User: The target is a bacterial coenzyme Q-binding protein, COQ10 START domain-containing: MSTHTASIDVEVPLTTVYDQWTQFESFPEFMEGVERITQLDDTHTRWTVKVGPSTREFDATITEQHPDERVAWTSDDGPQHAGVITFHRLDDTTTRITAQMDIEPDGFAENVADKLGFVKRRVESDLASFKEFIERRGRETGAWRGDVQRPDA

The starting design is a 71-residue minibinder: SLREFYDSLERRGMLNPAQARAFARFVDDWEAFERGEGVSLAELEDAFWQLIFAIMEDREVYREFYRFFFQ

Co-folded model of the target and the binder:
Amino acid sequence: MSTHTASIDVEVPLTTVYDQWTQFESFPEFMEGVERITQLDDTHTRWTVKVGPSTREFDATITEQHPDERVAWTSDDGPQHAGVITFHRLDDTTTRITAQMDIEPDGFAENVADKLGFVKRRVESDLASFKEFIERRGRETGAWRGDVQRPDA
Amino acid sequence: SLREFYDSLERRGMLNPAQARAFARFVDDWEAFERGEGVSLAELEDAFWQLIFAIMEDREVYREFYRFFFQ
């Protein structure tokens, strides 16, 4: 299990940043490795991602969603991974995003890629692309402000 | 380092021409990416996968990669 953390500051209000991160079907606009996400219901998504010359499809479940605070998910099938995005207000027009990804590399090439830090660099690159995306627009493309809590909480 | 690893295999005559080109490209792109000199992450990833393709059926080169990364 490898854990990767990256942060970026964006010059956009917290609610705008959080609302955009609830728009999973928009992620291909700023995540180069994601070809498509289909929102299946409030907590389930289907991802199509590029892995080298191939594509992979997997489903993921949103395990936590707390407006303006946090979105967390875990893969339902395939190689185990989980992610958390947290949001911190720095001032009325500036938000800090922290992404943490936990992964279990599956296979030799994936393990080498992880050892070389490609996962962390992908997270950093996607955060940078998000910054450009949202700052250029100034506002989100939509919002879902429902609350998702872990069952045992 | 990746440069030293590449140089070692090349010096030992272990890489065929296609493998040498793929590995040299990957090392060059890696270093340019680290310096922020016009290589995108997507380009670096493509170079990585081309390198994997070039070595995946070469048992001796594959073993050297395993040793370098996991020992």

How does it sit?

Model: The structures and binding effects here are all computed and may be mistaken. Binder helices 2, 3 and 4 cover a helical stretch of the target, from Phe108 to Arg122, with mostly hydrophobic side chains. The binder's Glu34 and Glu45 form salt bridges with target Arg121 and Arg122, while its Trp49 reaches the target's Val51–Pro53 segment. The best design so far serves as the reference.

User: Could Leu41Ile with Phe70Ile cost the binder some grip?

Model: Yes, the predicted grip loosens. On helix 3, Ile41 keeps leucine's contacts with target Phe118, Arg121 and Arg122 and adds Ser125. On helix 4, Ile70 loses target Val112, perhaps lacking the ring's reach. The reference stays.

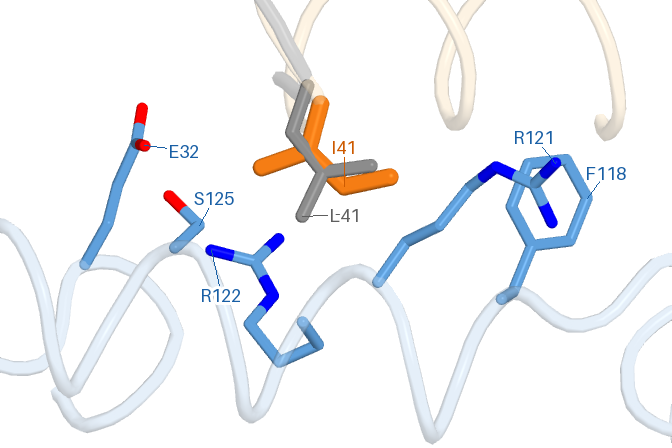
Leu41Ile near target Phe118, Arg121 and Arg122, with the old side chain gray, the new orange and target residues blue. Only one of the repeated predictions is pictured each time, with dashes for its possible hydrogen bonds; only those that persist from model to model count as bonds in the text.

User: Does the Arg25Ala, Phe48Leu, Phe70Asn variant hold on more tightly?

Model: Seemingly not; its predicted grip is far looser, with no reliable placement. Arg25, on helix 2, has no lasting target contact, but both phenylalanines cover hydrophobic surface around target Val112, which polar asparagine may suit poorly.

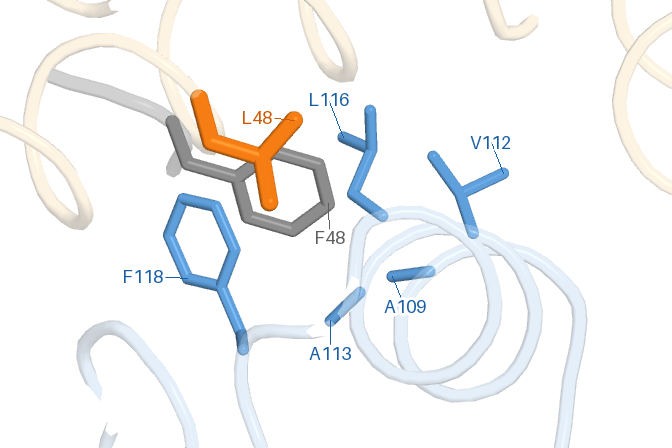
Phe48Leu near target Val112, Ala113, Leu116 and Phe118.

User: Is the Ala42Asn, Phe48Leu variant worse at binding than the reference?

Model: No, it's predicted to be better, and becomes the reference. On helix 3, Ala42 only grazes the target, whereas Asn42 hydrogen-bonds to target Arg122 and the Glu32 backbone. Leu48 gives up target Leu116 but keeps Val112, Ala113 and Phe118, and binder Asp46 gains a salt bridge to target Lys50. The new polar links may help, though neither mutation is isolated.

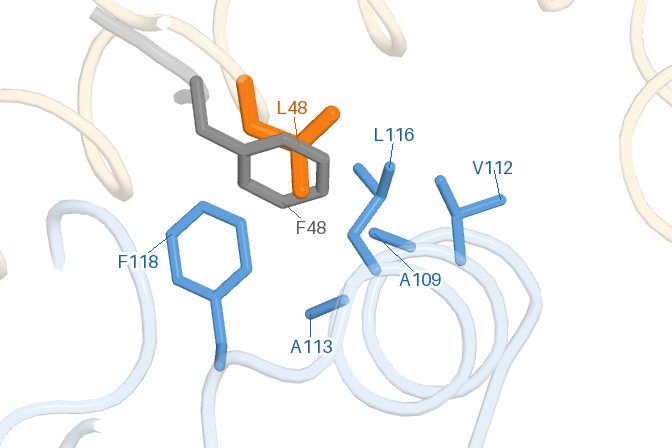
Phe48Leu beside target Val112, Ala113, Leu116 and Phe118.

User: What is the expected affinity change for Leu48His with Phe65Tyr?

Model: A large predicted decrease, with no dependable pose. Histidine brings polar atoms to leucine's hydrophobic patch, and tyrosine adds a hydroxyl where helix 4 meets target Phe108. Either could be costly to bury.

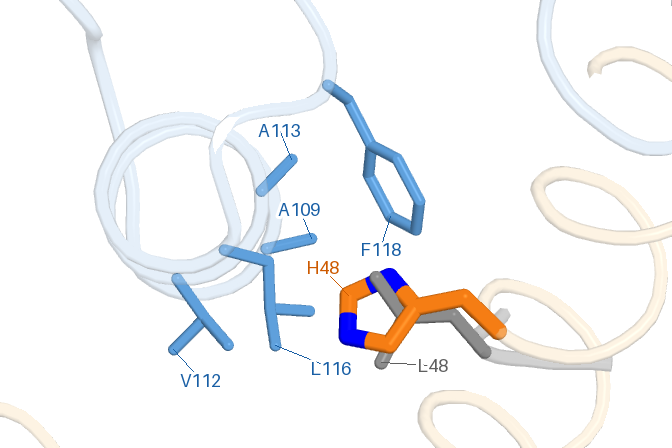
Leu48His near target Val112, Ala113 and Phe118.

User: Would Leu41Gln, Leu44Lys and Phe53Tyr hurt how the binder sticks?

Model: Yes, they're predicted to hurt badly, leaving its position uncertain. In the reference these helix 3 residues touch the target's arginines, Phe118 and Pro53, respectively. Putting lysine against a hydrophobic ring, near positive charges, is one plausible problem.

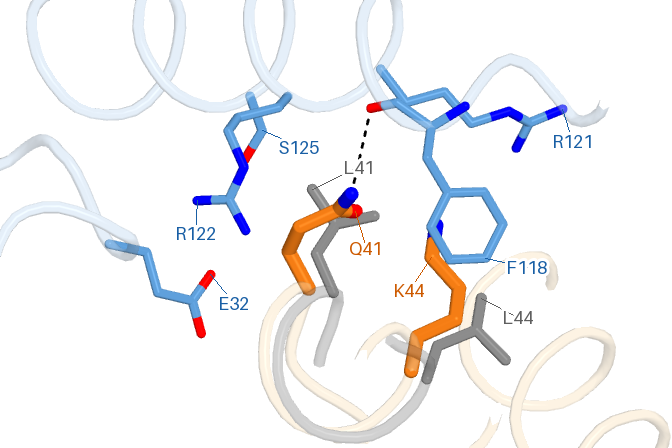
Leu41Gln and Leu44Lys near target Phe118, Arg121 and Arg122.

User: Could Leu44Val, Phe53Arg and Phe65Ile cost some grip?

Model: Yes, the modelled grip loosens greatly. Val44 and Ile65 still meet target Phe118 and Phe108, but Arg53 only brushes target Pro53. Binder Leu2, on helix 1, loses target Leu116, and Leu48 loses Phe118, suggesting a poorer hydrophobic fit overall.

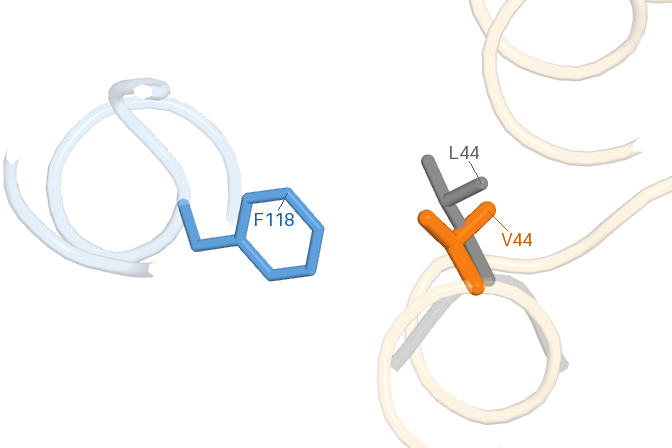
Leu44Val beside target Phe118.

User: Does the Asp46Ser, Phe69Met, Phe70Ile variant hold on more tightly?

Model: Seemingly not; the predicted hold is much weaker, and no clear arrangement emerges. Serine cannot form the salt bridge to target Lys50, and helix 4 gives up the rings covering the target from Phe108 to Leu116. Both losses could matter.

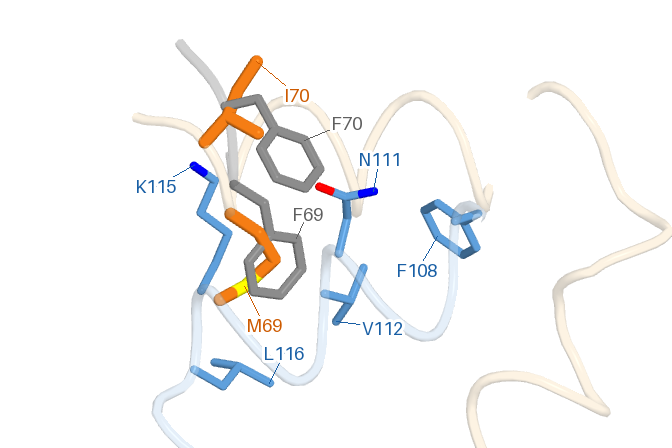
Phe69Met and Phe70Ile near target Phe108, Val112 and Leu116.

User: Is the Leu2Val, Asn42Val, Phe70Met variant worse than the reference?

Model: Yes, far worse in the prediction, with no trustworthy pose. Val2 has less reach toward target Leu116, Val42 cannot make asparagine's side-chain hydrogen bonds, and Met70 puts a flexible chain where a ring meets target Phe108. Their separate effects are unknown.

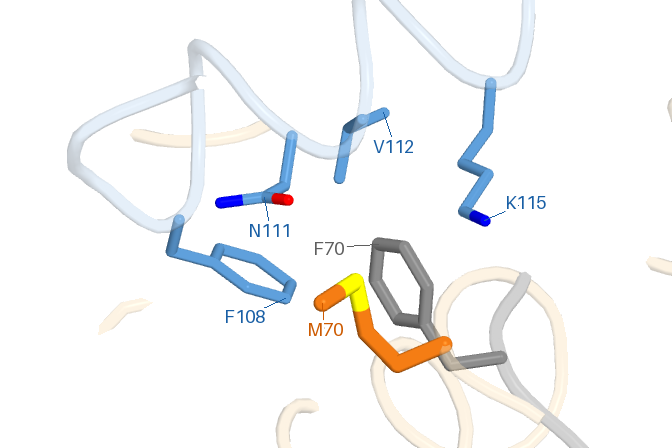
Phe70Met near target Phe108, Asn111 and Val112.

User: What is the expected affinity change for Trp30Phe with Leu44Ala?

Model: A predicted increase, making this the reference. On helix 2, Phe30 keeps target Leu116 and Phe118 but loses Arg121. Ala44 still touches target Phe118, while binder Asp46 loses its salt bridge. The contacts don't explain the gain, though less bulk might let the helices settle around Phe118.

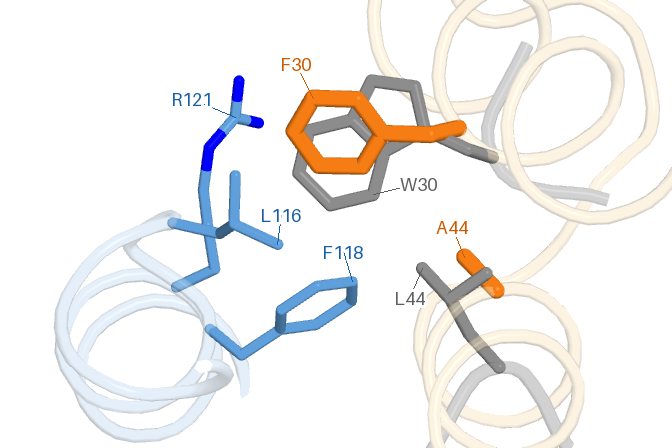
Trp30Phe and Leu44Ala near target Leu116, Phe118 and Arg121.

User: Would Trp49Phe and Tyr66Lys hurt how it sticks?

Model: No, likely no real effect on predicted binding, so the reference stays. On helix 3, Phe49 keeps tryptophan's contacts with target Val51–Pro53, Ala109 and Glu110, suggesting a smaller ring suffices. On helix 4, Lys66 still touches target Phe108, probably through its hydrocarbon stem.

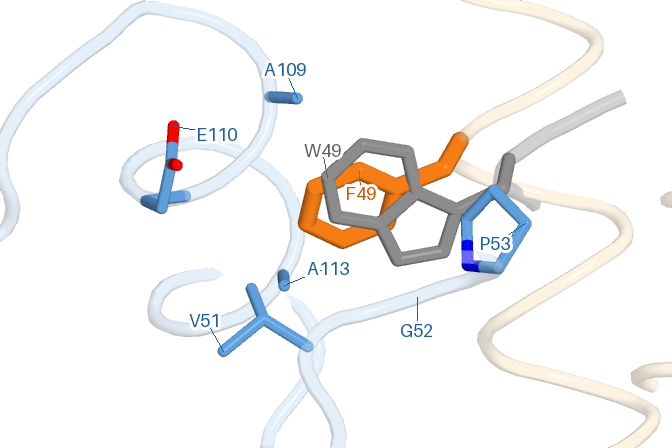
Trp49Phe near target Val51, Pro53, Ala109 and Glu110.

User: Could Phe26Met with Ile55Glu cost some grip?

Model: Yes, the predicted grip loosens sharply, and the placement becomes unreliable. Helix 2 loses a ring against target Leu116 and Phe118. Ile55, on helix 3, only skims target Phe108, but a charge there might disturb the binder's own packing.

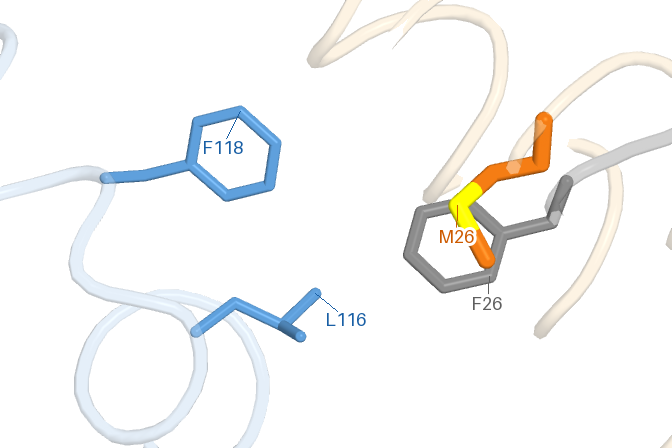
Phe26Met near target Leu116 and Phe118.

User: Does the Phe33Leu, Trp49Tyr, Gln50Arg variant hold on more tightly?

Model: Seemingly yes, by the prediction, and it becomes the reference. On helix 2, Leu33 keeps target Arg121 and adds Phe118. Tyr49 preserves tryptophan's contacts, and Arg50 rests against target Pro53, where glutamine has no consistent contact. Binder Asp46 regains its salt bridge, although Glu34 loses its own and Phe53 leaves the target. The mutations share the credit.

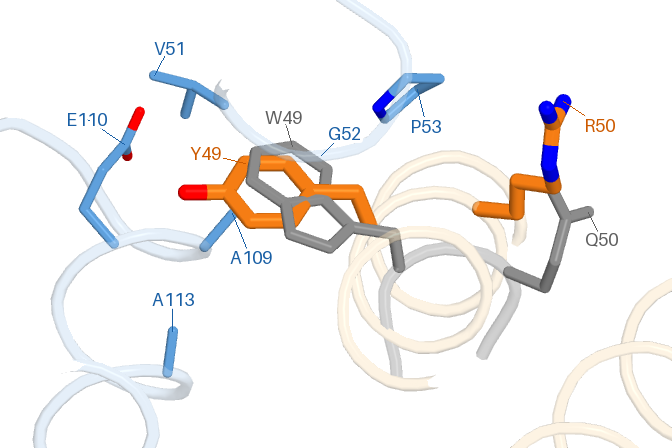
Phe33Leu's companions Trp49Tyr and Gln50Arg near target Val51, Pro53 and Ala109.

User: Is the Ala44Trp, Asp46Tyr, Tyr62Ile variant worse than the reference?

Model: Yes, it's predicted to be far worse. Trp44 extends to target Ala113 and Leu116, but binder Phe26, Phe30 and Leu33 all lose Phe118, as though the big ring crowds them out. Tyr46 trades the salt bridge for contact with target Pro53. Ile62, on helix 4, still meets target Phe108.

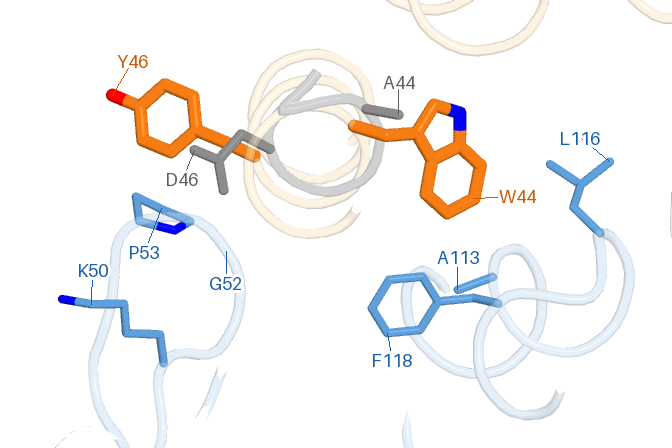
Ala44Trp and Asp46Tyr near target Lys50, Pro53, Leu116 and Phe118.

User: What is the expected affinity change for Tyr49Ile with Arg50Lys?

Model: A predicted decrease. Of tyrosine's partners, Ile49 keeps only target Pro53, which the binder's new lysine no longer holds. Binder Asn42 and Asp46 also lose target Lys50. Spanning this site probably takes a ring.

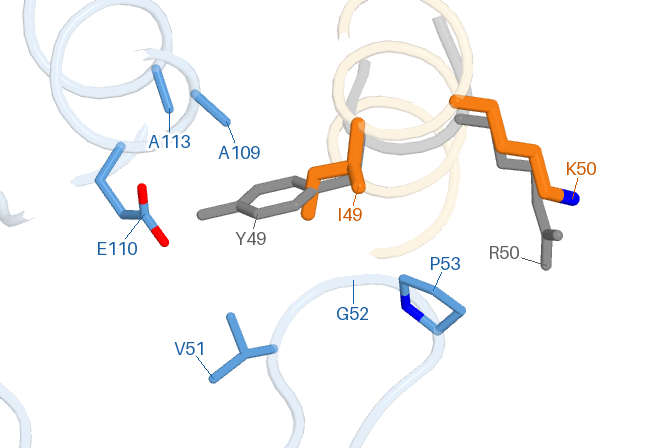
Tyr49Ile and Arg50Lys near target Val51, Pro53 and Ala109.

User: Would Leu41Phe and Phe65Ile hurt how it sticks?

Model: Yes, they're predicted to hurt greatly. Phe41 gains target Ser125 and a backbone hydrogen bond to Glu32, but both it and binder Leu48 lose Phe118. Ile65 keeps target Phe108. New polar links apparently fail to repay the lost packing.

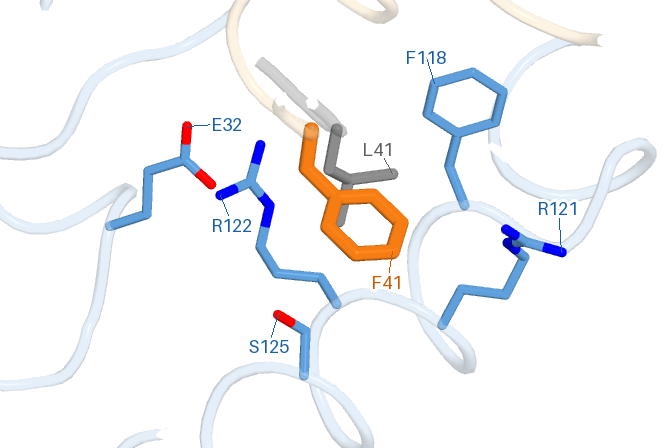
Leu41Phe near target Glu32, Phe118, Arg122 and Ser125.

User: Could Leu41Asp with Tyr49His cost some grip?

Model: Yes, the computed grip loosens. Asp41 forms a salt bridge with target Arg121 but gives up leucine's packing, including Phe118. His49 loses target Val51 and Glu110, so this smaller, more polar ring may cover too little.

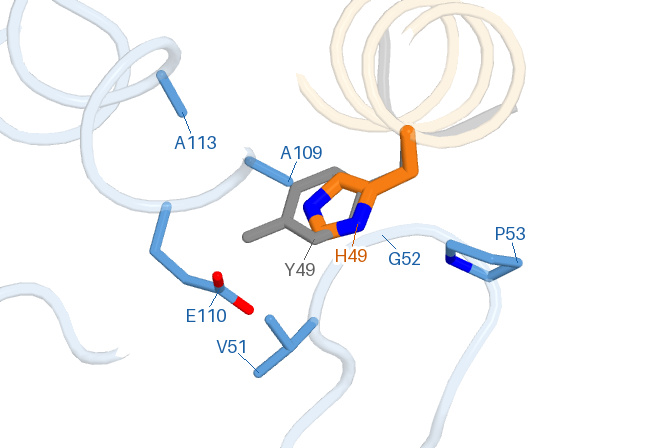
Tyr49His near target Val51, Pro53, Ala109 and Glu110.

User: Does the Leu41Ile, Ala44Asp, Tyr62Ile variant hold on more tightly?

Model: Seemingly not; its predicted grip loosens. Ile41 loses target Phe118, and Asp44 places a charge against that ring, which is probably unfavorable. Ile62 keeps target Phe108, and binder Tyr49 gains a hydrogen bond to target Glu110.

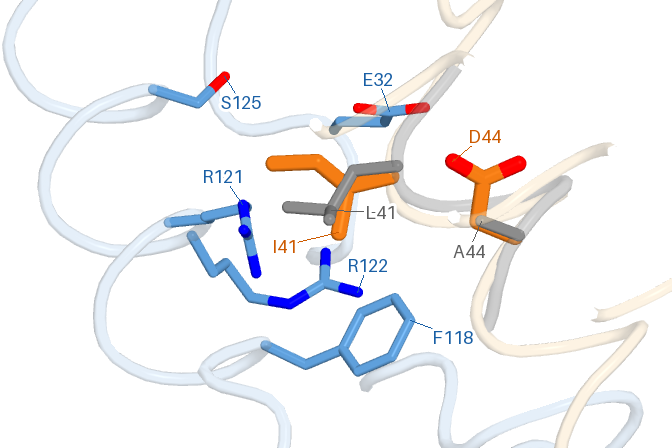
Leu41Ile and Ala44Asp near target Phe118, Arg121 and Arg122.

User: Is the Phe30Trp, Leu41Phe, Tyr66Arg variant worse than the reference?

Model: Yes, far worse as modelled. Trp30 keeps target Leu116 and Phe118, and Arg66 keeps Phe108. Phe41 again reaches target Ser125, while it and binder Leu48 lose Phe118. That repetition points to Phe41 without proving it responsible.

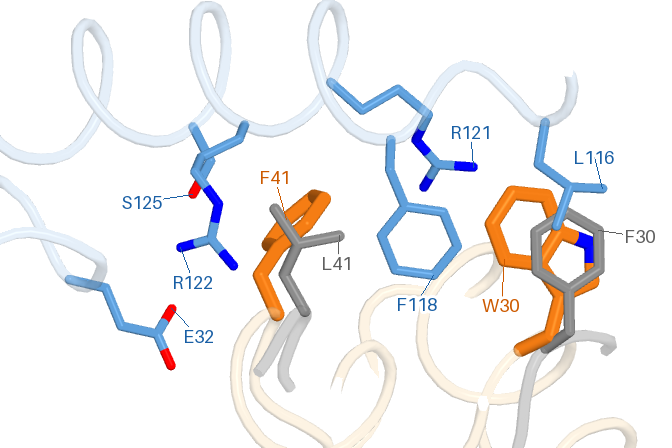
Leu41Phe and Phe30Trp near target Leu116, Phe118 and Ser125.

User: Which design is best overall?

Model: The one carrying Trp30Phe, Phe33Leu, Ala42Asn, Leu44Ala, Phe48Leu, Trp49Tyr and Gln50Arg. It has a confidently modelled interface and is predicted to bind far better than the start.

Its sequence is: SLREFYDSLERRGMLNPAQARAFARFVDDFEALERGEGVSLNEAEDALYRLIFAIMEDREVYREFYRFFFQ

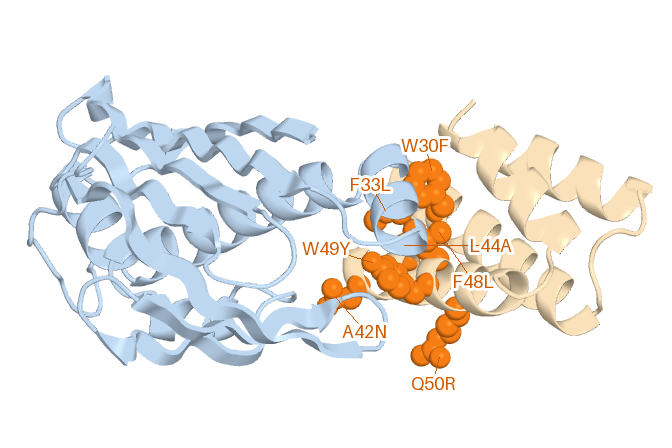
The whole final complex, target pale blue and binder pale orange, with side chains that differ from the start as orange spheres.

User: What does this target want from a binder?

Model: The predictions favor a close hydrophobic fit around target Leu116 and Phe118, supplied by binder Phe26, Phe30, Leu33, Leu41, a small Ala44 and Leu48. They also favor helix 4's rings, including Phe65, Phe69 and Phe70, along target Phe108 to Leu116, though position 66 appears to tolerate lysine. Binder position 49 suits tyrosine, phenylalanine or tryptophan, bridging target Val51–Pro53 and Ala109, with Arg50 alongside.

Polar groups fare best at the rim: binder Asn42 toward target Glu32 and Arg122, Glu45 toward Arg122, and Asp46 toward Lys50. Because the mutations come in groups, these preferences are inferences. The predictions argue against extra bulk at binder positions 41 and 44, polar or charged side chains at 41, 44 and 48, and giving up the ring at 49 or 70.